Side-chain changes in a nanobody designed against a Cystobacter protein

The target was a transcobalamin-like C-terminal domain-containing protein from Cystobacter.

Target sequence: MTAWVATQAAARRTPAIAIKHSGSGAMVYVTGIDGVKNQGGGRDKRNWQLWVNGTYADAGVGAKVLQAGDKVLWKFAPPPPSGS

Starting nanobody, numbered sequentially along the chain rather than by an antibody convention: QVQLVESGGGLVRTGGSLRLSCAASGSVSSDDFFKWYRQAPGLQREWIATILINGITIYASSVEGRFTGSRENEETVYLYLNNLEPEDTAVYYCEVDNVETGESYWGQGTQVTVSS

Folding the sequences together gives this model.
């Protein structure tokens, strides 16, 4: 099960959560959750981030394969500082 | 028809922990997911976690690392509440969505009260 499949499963609720995305399959990219859209590029801009087991995912949501018991968090936050 | 019963709520001090339980009776399939919500007085119901049959859990950013869901079996899920704060005071609800019909079933809720 990919993180994208798990995210779509979580969106099936009452009321449903809208997940906006671009691309398909391994190239899926989440652009908005529950009416909150990515703000774009910039150091202070907040975007939707996929975190798995407390670690920022190094693969896109459509490419990240989950294992049983994995903990998934969607975080709306600015990018972490780039290397120092 | 599905009946859900939440339990495990109570009064705790700030920084305390609780374990909530949700038990389903009736027709729950392995494809159905359980969800946890909460509702404070006068506020809208807030989704906090979704729990799948294979133990994969998904959380809202509002509970960032403090809450942990788990699934014991097809009919029973838990929500571990850690580092509780007064703003976590709410009635906590369990929901299951039937994948085939699109119908959802809700429990009665369990009260969590966090005192300073």
């Amino acid at each position: 099960m990919t993180a994208w499949v798990a995210t779509q499963a979580a969106a099936r609720r009452t009321p449903a959560i809208a997940i906006k995305h671009s691309g398909s399959g391994a190239m899926v990219y989440v652009t908005g959750i529950d009416g909150v859209k990515n703000q774009g590029g910039g150091r202070d801009k907040r975007n939707w981030q996929l975190w798995v087991n407390g670690t920022y995912a190094d693969a896109g949501v459509g490419a990240k394969v989950l294992q049983a018991g994995d903990k998934v968090l969607w975080k709306f936050a600015p990018p972490p500082p780039s290397g120092s | 028809q599905v009946q859900l019963v939440e339990s495990g709520g109570g009064l705790v001090r700030t920084g305390g922990s609780l374990r909530l339980s949700c038990a389903a009776s009736g027709s729950v399939s392995s494809d159905d997911f359980f969800k946890w919500y909460r509702q404070a007085p006068g506020l809208q119901r807030e989704w906090i976690a979704t729990i799948l049959i294979n133990g994969i859990t998904i959380y809202a950013s509002s509970v960032e690392g403090r809450f942990t869901g788990s699934r014991e079996n097809e009919e029973t899920v838990y929500l571990y509440l850690n580092n509780l704060e007064p703003e976590d005071t709410a009635v906590y609800y369990c929901e299951v969505d039937n994948v085939e019909t699109g119908e959802s079933y809700w429990g009665q809720g369990t009260q969590v009260t966090v005192s300073s």

All structures and effects described here came from computer predictions, not from measurements.

The first candidate had histidine in place of Leu52, a CDR2 residue that lay against Ala6 in a helix of the target. The change was predicted to be deleterious, and the model could not place the nanobody reliably. Alanine offers only a methyl group, which probably suited leucine better than a polar ring. The starting design remained the parent, the sequence from which new candidates were made.

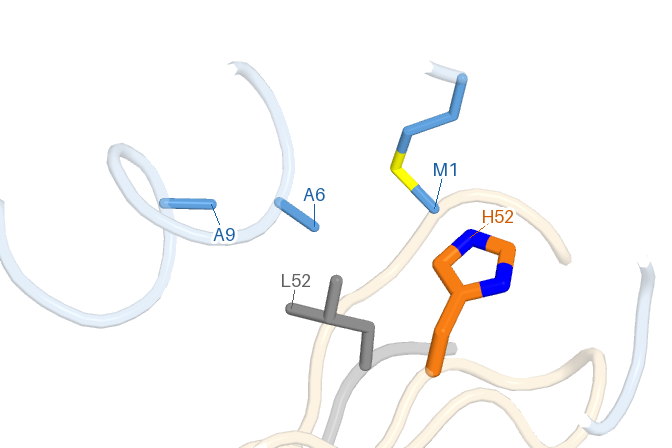
Histidine in place of Leu52 near the target's Met1, Ala6 and Ala9, with the old side chain gray, the new one orange and target residues blue. Throughout, dashed lines are the polar contacts of just the one model drawn; the text counts only contacts that most of the models share.

The next candidate combined asparagine in place of Ile58, phenylalanine in place of Tyr59 and aspartate in place of Ser104. In CDR2, Ile58 rested on the target's Ala6, Ala10 and Val72, while Tyr59 lay along Lys71 and hydrogen-bonded to Val72, backbone to backbone. Ser104, in CDR3, only grazed the target's Thr14. This candidate ranked worse, with no dependable binding mode. An amide in the nonpolar site of Ile58 was a plausible cause, although the effects could not be separated.

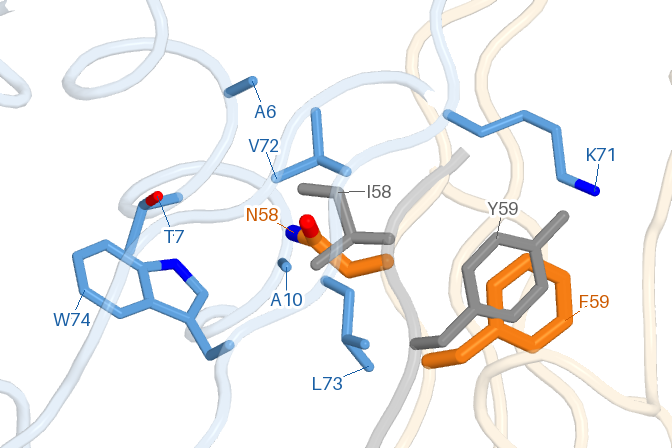
Asparagine in place of Ile58 and phenylalanine in place of Tyr59, overlaid on the parent's pose near the target's Ala6, Ala10, Lys71 and Val72.

Aspartate in place of Leu52 was then paired with leucine in place of Tyr59, altering the residues that met the target's Ala6 and Lys71. Together they were expected to hurt, and the complex was poorly defined. Burying a charge against alanine may have been costly, as may losing the aromatic ring.

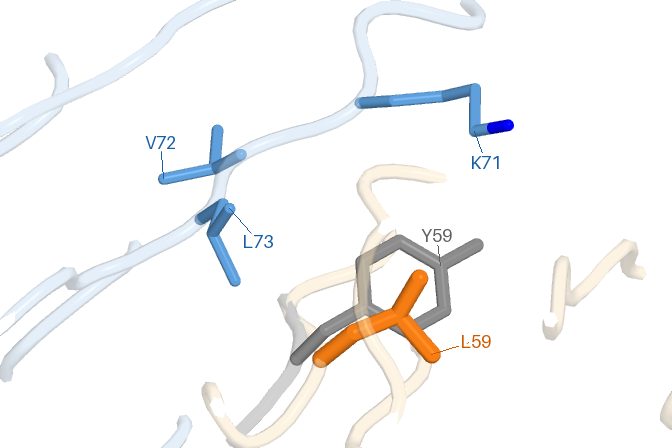
Leucine in place of Tyr59, overlaid on the parent's pose beside the target's Lys71, Val72 and Leu73.

Arginine in place of Tyr59 changed only the side chain lying along the target's Lys71. By the model, this candidate was less likely to bind. Its position on the target was uncertain, but a positive charge beside lysine would be a poor substitute for a ring that can cover the lysine's hydrocarbon stem.

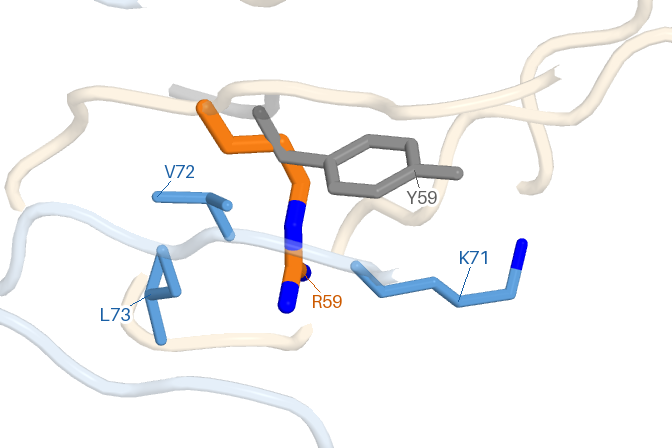
Arginine in place of Tyr59, with the target's Lys71, Val72 and Leu73.

In CDR1, arginine was tried in place of Lys35, which hydrogen-bonded to the backbone of the target's Arg12 and leaned on Arg13. The change was predicted to be neutral and was not kept. It preserved the positive charge, but no trustworthy arrangement emerged to show whether the contacts survived.

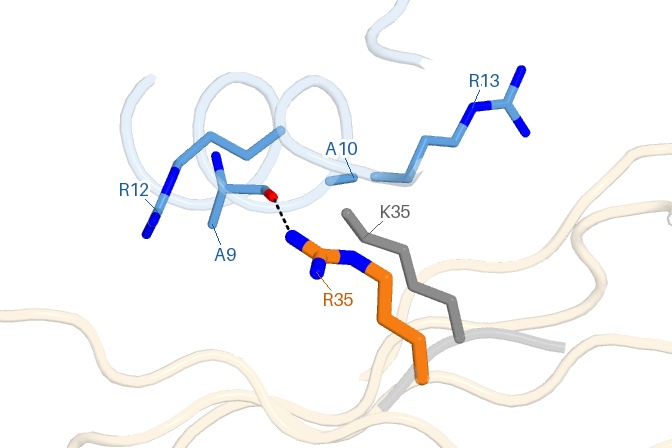
Arginine in place of Lys35, with the target's Ala9, Ala10, Arg12 and Arg13.

Another candidate had threonine in place of Ile58, the residue bridging Ala6 and Ala10 of the target's helix and Val72 of its strand. The modelled interaction got weaker, and the docking was uncertain. Threonine is branched like isoleucine but smaller and more polar, so it probably filled this hydrophobic space less well.

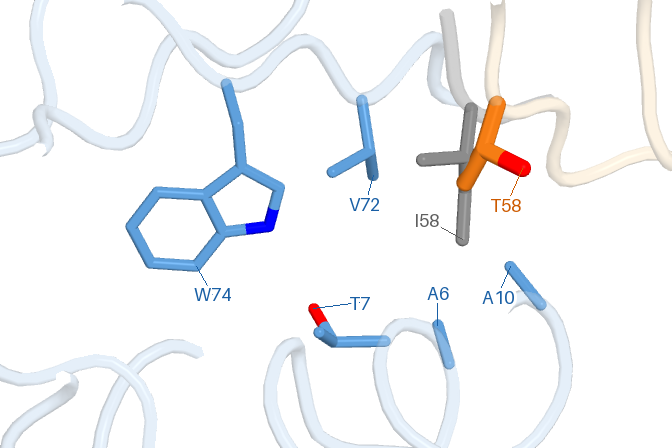
Threonine in place of Ile58, with the target's Ala6, Ala10 and Val72.

Methionine in place of Tyr59 put a flexible, uncharged side chain where the ring had covered the target's Lys71. It ranked worse and gave no reliable complex. Since methionine adds no charge, the result suggested that the flat aromatic surface itself mattered.

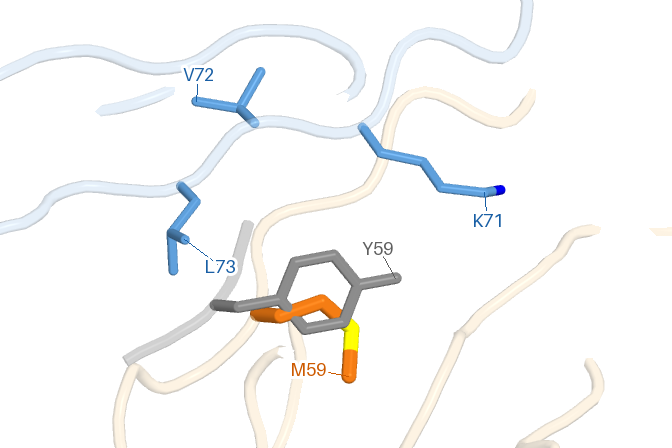
Methionine in place of Tyr59, beside the target's Lys71, Val72 and Leu73.

Methionine in place of Leu52, phenylalanine in place of Tyr59 and tyrosine in place of Asp97 came together. The first two positions met the target's Ala6 and Lys71, and Asp97 of CDR3 brushed its Arg12, Arg13 and Thr14. The combination was predicted to be deleterious. With no settled binding mode, neither the conservative changes nor the added bulk at position 97 could be singled out.

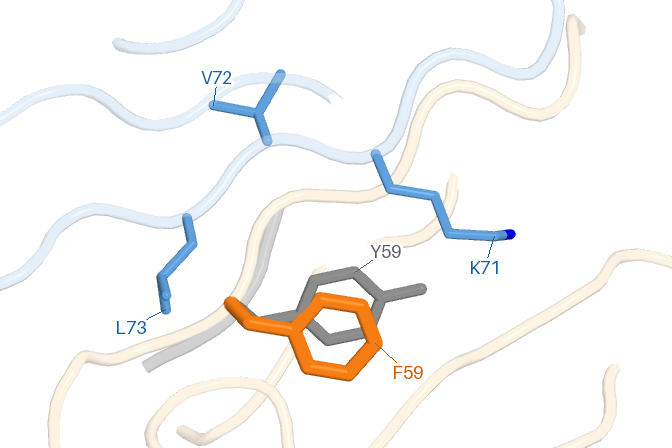
Phenylalanine in place of Tyr59, beside the target's Lys71, Val72 and Leu73.

The following candidate carried proline in place of Lys35, valine in place of Ile53 and tryptophan in place of Tyr59. Lys35 had reached the target's Arg12 and Arg13, Ile53 of CDR2 had no lasting contact, and Tyr59 had covered Lys71. The modelled interaction got stronger, and this became the parent. Trp59 kept both the packing on Lys71 and the backbone bond to Val72, while Pro35 made no stable contact. The nanobody's Val53 and Ile56 now touched the target's Met1, and its Glu95 hydrogen-bonded to Thr14, though Ile58 left Ala6. A broader ring over the lysine, or removal of a positive charge near the arginines, could have contributed, but neither was tested alone.

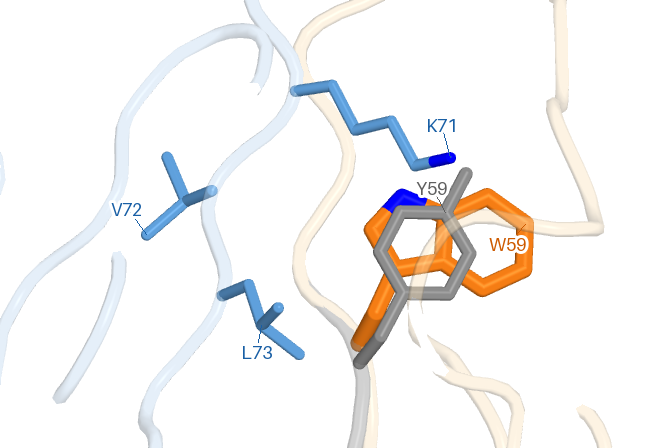
Tryptophan in place of Tyr59, beside the target's Lys71, Val72 and Leu73.

Tryptophan was next put in place of Asn54, a CDR2 residue that touched the target's Ala68 and formed a backbone hydrogen bond with Gly69. The change was expected to hurt and was dropped. Both contacts persisted, but the nanobody's framework residue Tyr37 lost its packing on Thr14. The large ring apparently added little at this loop, and the local contacts did not explain the decline.

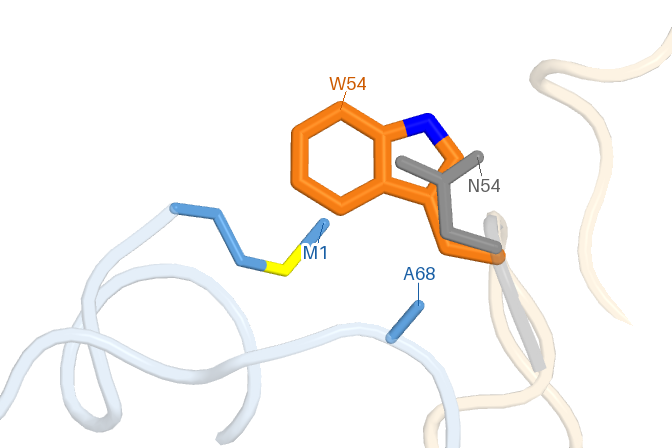
Tryptophan in place of Asn54, with the target's Met1 and Ala68.

Two CDR1 changes followed, proline in place of Phe33 and tyrosine in place of Pro35. In the parent, Phe33 only skimmed the target's Ala9 and Arg12, and Pro35 had no regular partner. The pair was predicted to be beneficial and was carried forward. Tyr35 hydrogen-bonded to the backbone of Ala9 and packed against Ala10, Arg12 and Arg13, whereas Pro33 had no lasting contact. The nanobody's Leu52 gained Met1 and Ala9, and Ile58 regained Ala6, while Val53 lost Met1. Tyrosine seemed well matched to the end of the target's helix, offering a ring for packing and a hydroxyl for the backbone, although Pro33 may have shared the credit.

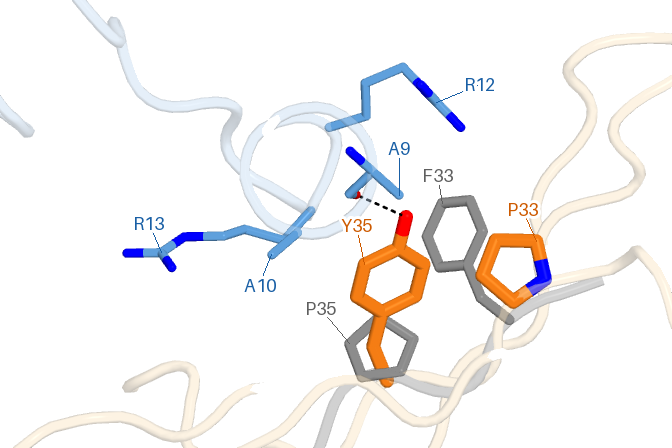
Tyrosine in place of Pro35 and proline in place of Phe33, with the target's Ala9, Ala10, Arg12 and Arg13.

Serine in place of Asp97 removed a negative charge that was in only glancing contact with the target's Arg12. This candidate was more likely to bind, by the model, and became the parent. Ser97 made no consistent contact, so the contacts left the gain unexplained. An acid near an arginine was evidently not a guaranteed advantage.

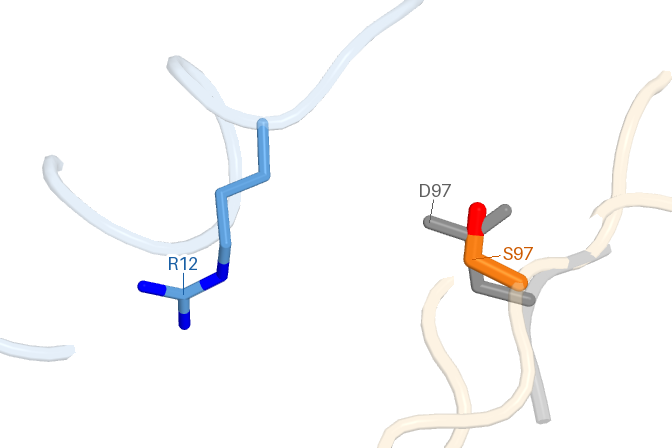
Serine in place of Asp97, with the target's Arg12.

Glycine in place of Tyr35 removed the side chain that bonded to the target's Ala9 and lay against Ala10, Arg12 and Arg13. The modelled interaction got much weaker. Gly35 scarcely reached Arg13, and although the nanobody's Tyr37 moved against that arginine, both Tyr37 and Glu95 lost their hydrogen bonds to Thr14. Leu52 also lost Ala9. In this parent, the tyrosine appeared to support neighboring contacts as well as its own.

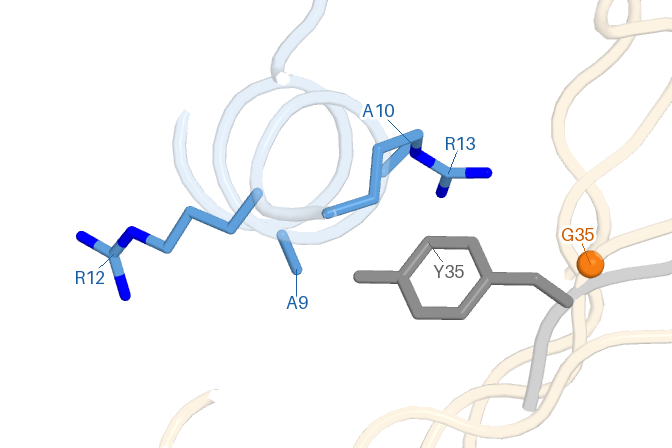
Glycine in place of Tyr35, with the target's Ala9, Ala10, Arg12 and Arg13.

Tryptophan in place of Tyr35 was combined with tyrosine in place of Gly55. Tyr35 sat against the end of the target's helix, and Gly55 of CDR2 lightly touched its Gly69 and Asp70. The candidate ranked far worse and could not be docked with confidence. Tryptophan lacks the hydroxyl and may have been too large, or a ring at position 55 may have crowded the target's loop.

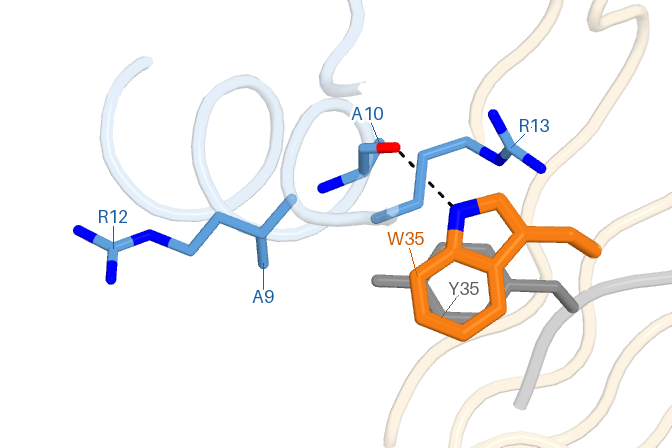
Tryptophan in place of Tyr35, with the target's Ala9, Ala10, Arg12 and Arg13.

Another candidate had asparagine in place of Asp31 in CDR1, tryptophan in place of Asn54, and leucine in place of Asn98 in CDR3. Of the old residues, only Asn54 held the target, at Ala68 and Gly69. The set was predicted to be neutral, and the parent was retained. Trp54 kept those contacts, while Asn31 and Leu98 made none that lasted. A backbone hydrogen bond can survive a change of side chain, but the contacts did not show why Trp54 was tolerated here and not earlier.

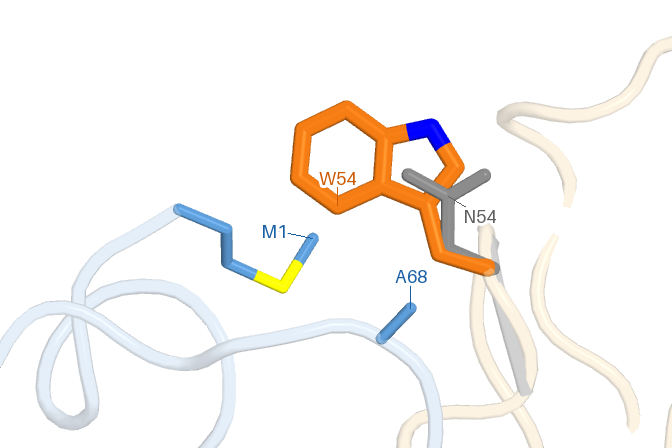
Tryptophan in place of Asn54, shown with Met1 and Ala68 of the target.

Phenylalanine in place of Thr50, serine in place of Ile56 and threonine in place of Ser104 were tried together. In CDR2, Thr50 rested on the target's Ala10 and Ile56 on Met1 and Leu66, while Ser104 just reached Thr14. These changes were expected to hurt badly, and no clear binding mode remained. Crowding at Ala10 and loss of hydrophobic contact at Leu66 were both possible causes.

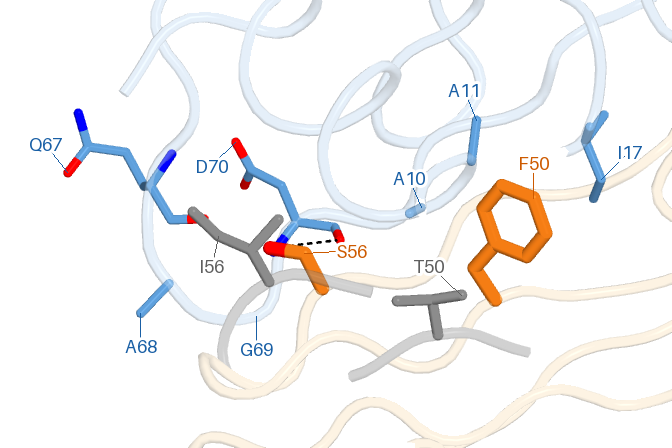
Serine in place of Ile56 and phenylalanine in place of Thr50, with target residues including Ala10, Gln67, Gly69 and Asp70.

Threonine in place of Ile56 altered only the residue lying against the target's Met1 and Leu66. The change was predicted to be strongly deleterious. Thr56 made only faint contact with Ala6, Leu66, Val72 and nearby loop residues, and the nanobody's Asn54 lost its packing on Ala68. The smaller, more polar side chain probably could not fill this largely nonpolar hollow.

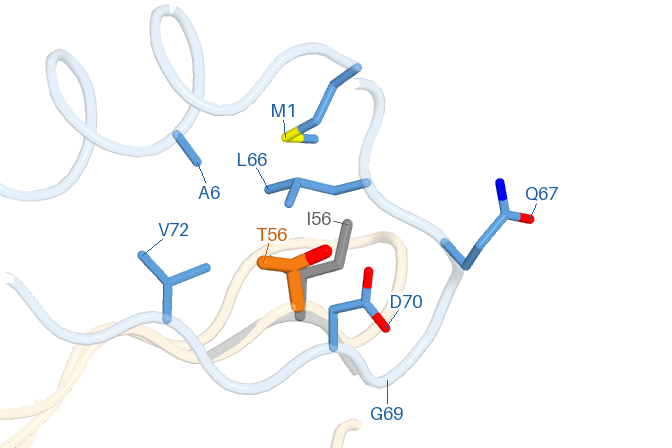
Threonine in place of Ile56, with the target's Met1, Ala6, Leu66 and Val72.

Tyrosine in place of Ile56 and phenylalanine in place of Ile58 enlarged the residues that met the target's Met1 and Leu66 and its Ala6, Ala10 and Val72. By the model, binding became far less likely, and the placement was unreliable. One or both rings may have been too bulky, suggesting that fit mattered as well as hydrophobicity.

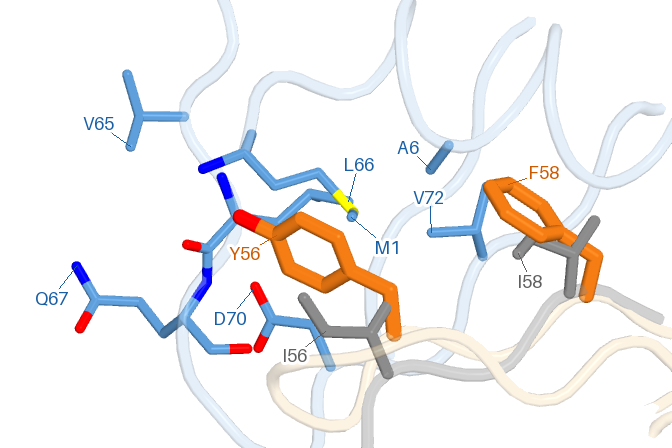
Tyrosine in place of Ile56 and phenylalanine in place of Ile58, overlaid on the parent's pose near the target's Met1, Ala6, Leu66 and Val72.

Leucine in place of Ile56 was joined by glycine in place of Ile58 and aspartate in place of Glu95. The isoleucines occupied the target's nonpolar surface around Leu66 and Val72, and Glu95 of CDR3 hydrogen-bonded to Thr14. This candidate ranked much worse, without a credible complex. Glycine would leave a cavity and aspartate might fall short of Thr14, so leucine could not be judged separately.

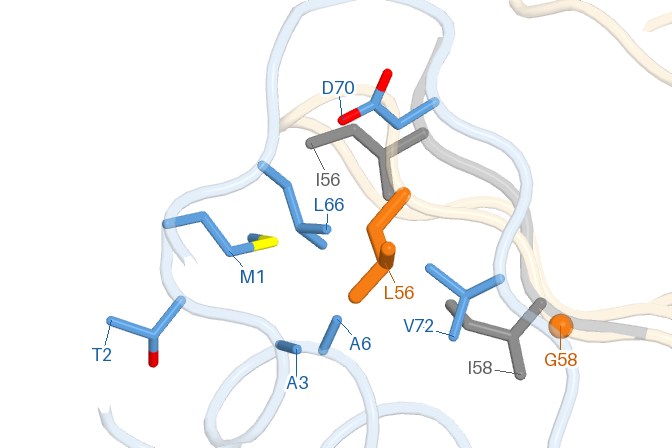
Leucine in place of Ile56 and glycine in place of Ile58, overlaid on the parent's pose near the target's Met1, Ala6, Leu66 and Val72.

The best design overall was the parent obtained with serine in place of Asp97, which also carried Pro33, Tyr35, Val53 and Trp59. It ranked far better than the starting nanobody, and its interface was predicted with confidence.

Its sequence was: QVQLVESGGGLVRTGGSLRLSCAASGSVSSDDPFYWYRQAPGLQREWIATILVNGITIWASSVEGRFTGSRENEETVYLYLNNLEPEDTAVYYCEVSNVETGESYWGQGTQVTVSS

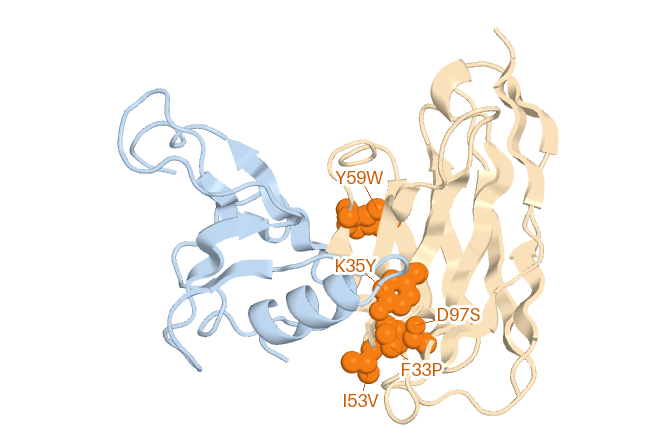
The final complex, with the target pale blue, the nanobody pale orange and the side chains that differ from the start as orange spheres.

The predictions favored a binder that ran CDR2 along the target's loop and strand from Gly69 to Val72, with backbone hydrogen bonds from positions 54, 57 and 59. Beside these, Leu52, Ile56 and Ile58 covered the nonpolar surface formed by the target's Met1, Ala6, Ala9, Ala10, Leu66 and Val72, and the small Thr50 rested on Ala10. Medium-sized aliphatic residues were preferred at 52, 56 and 58, where each polar replacement tested alone ranked worse.

The model also favored tryptophan or tyrosine at position 59, over the target's Lys71, and tyrosine at 35, against the end of the helix. Tyr37 and Glu95 supplied hydrogen bonds to the target's Thr14, with the framework's Trp47 and Trp106 packing on Arg13 and Thr14, and serine was preferred to aspartate at 97. The changes to avoid, by these predictions, were polarity or lost volume in the hydrophobic patch, arginine or methionine at 59, and removal of the Tyr35 side chain. Large rings at 50, 55, 56 or 58 were also suspect, although they were tested only in combination.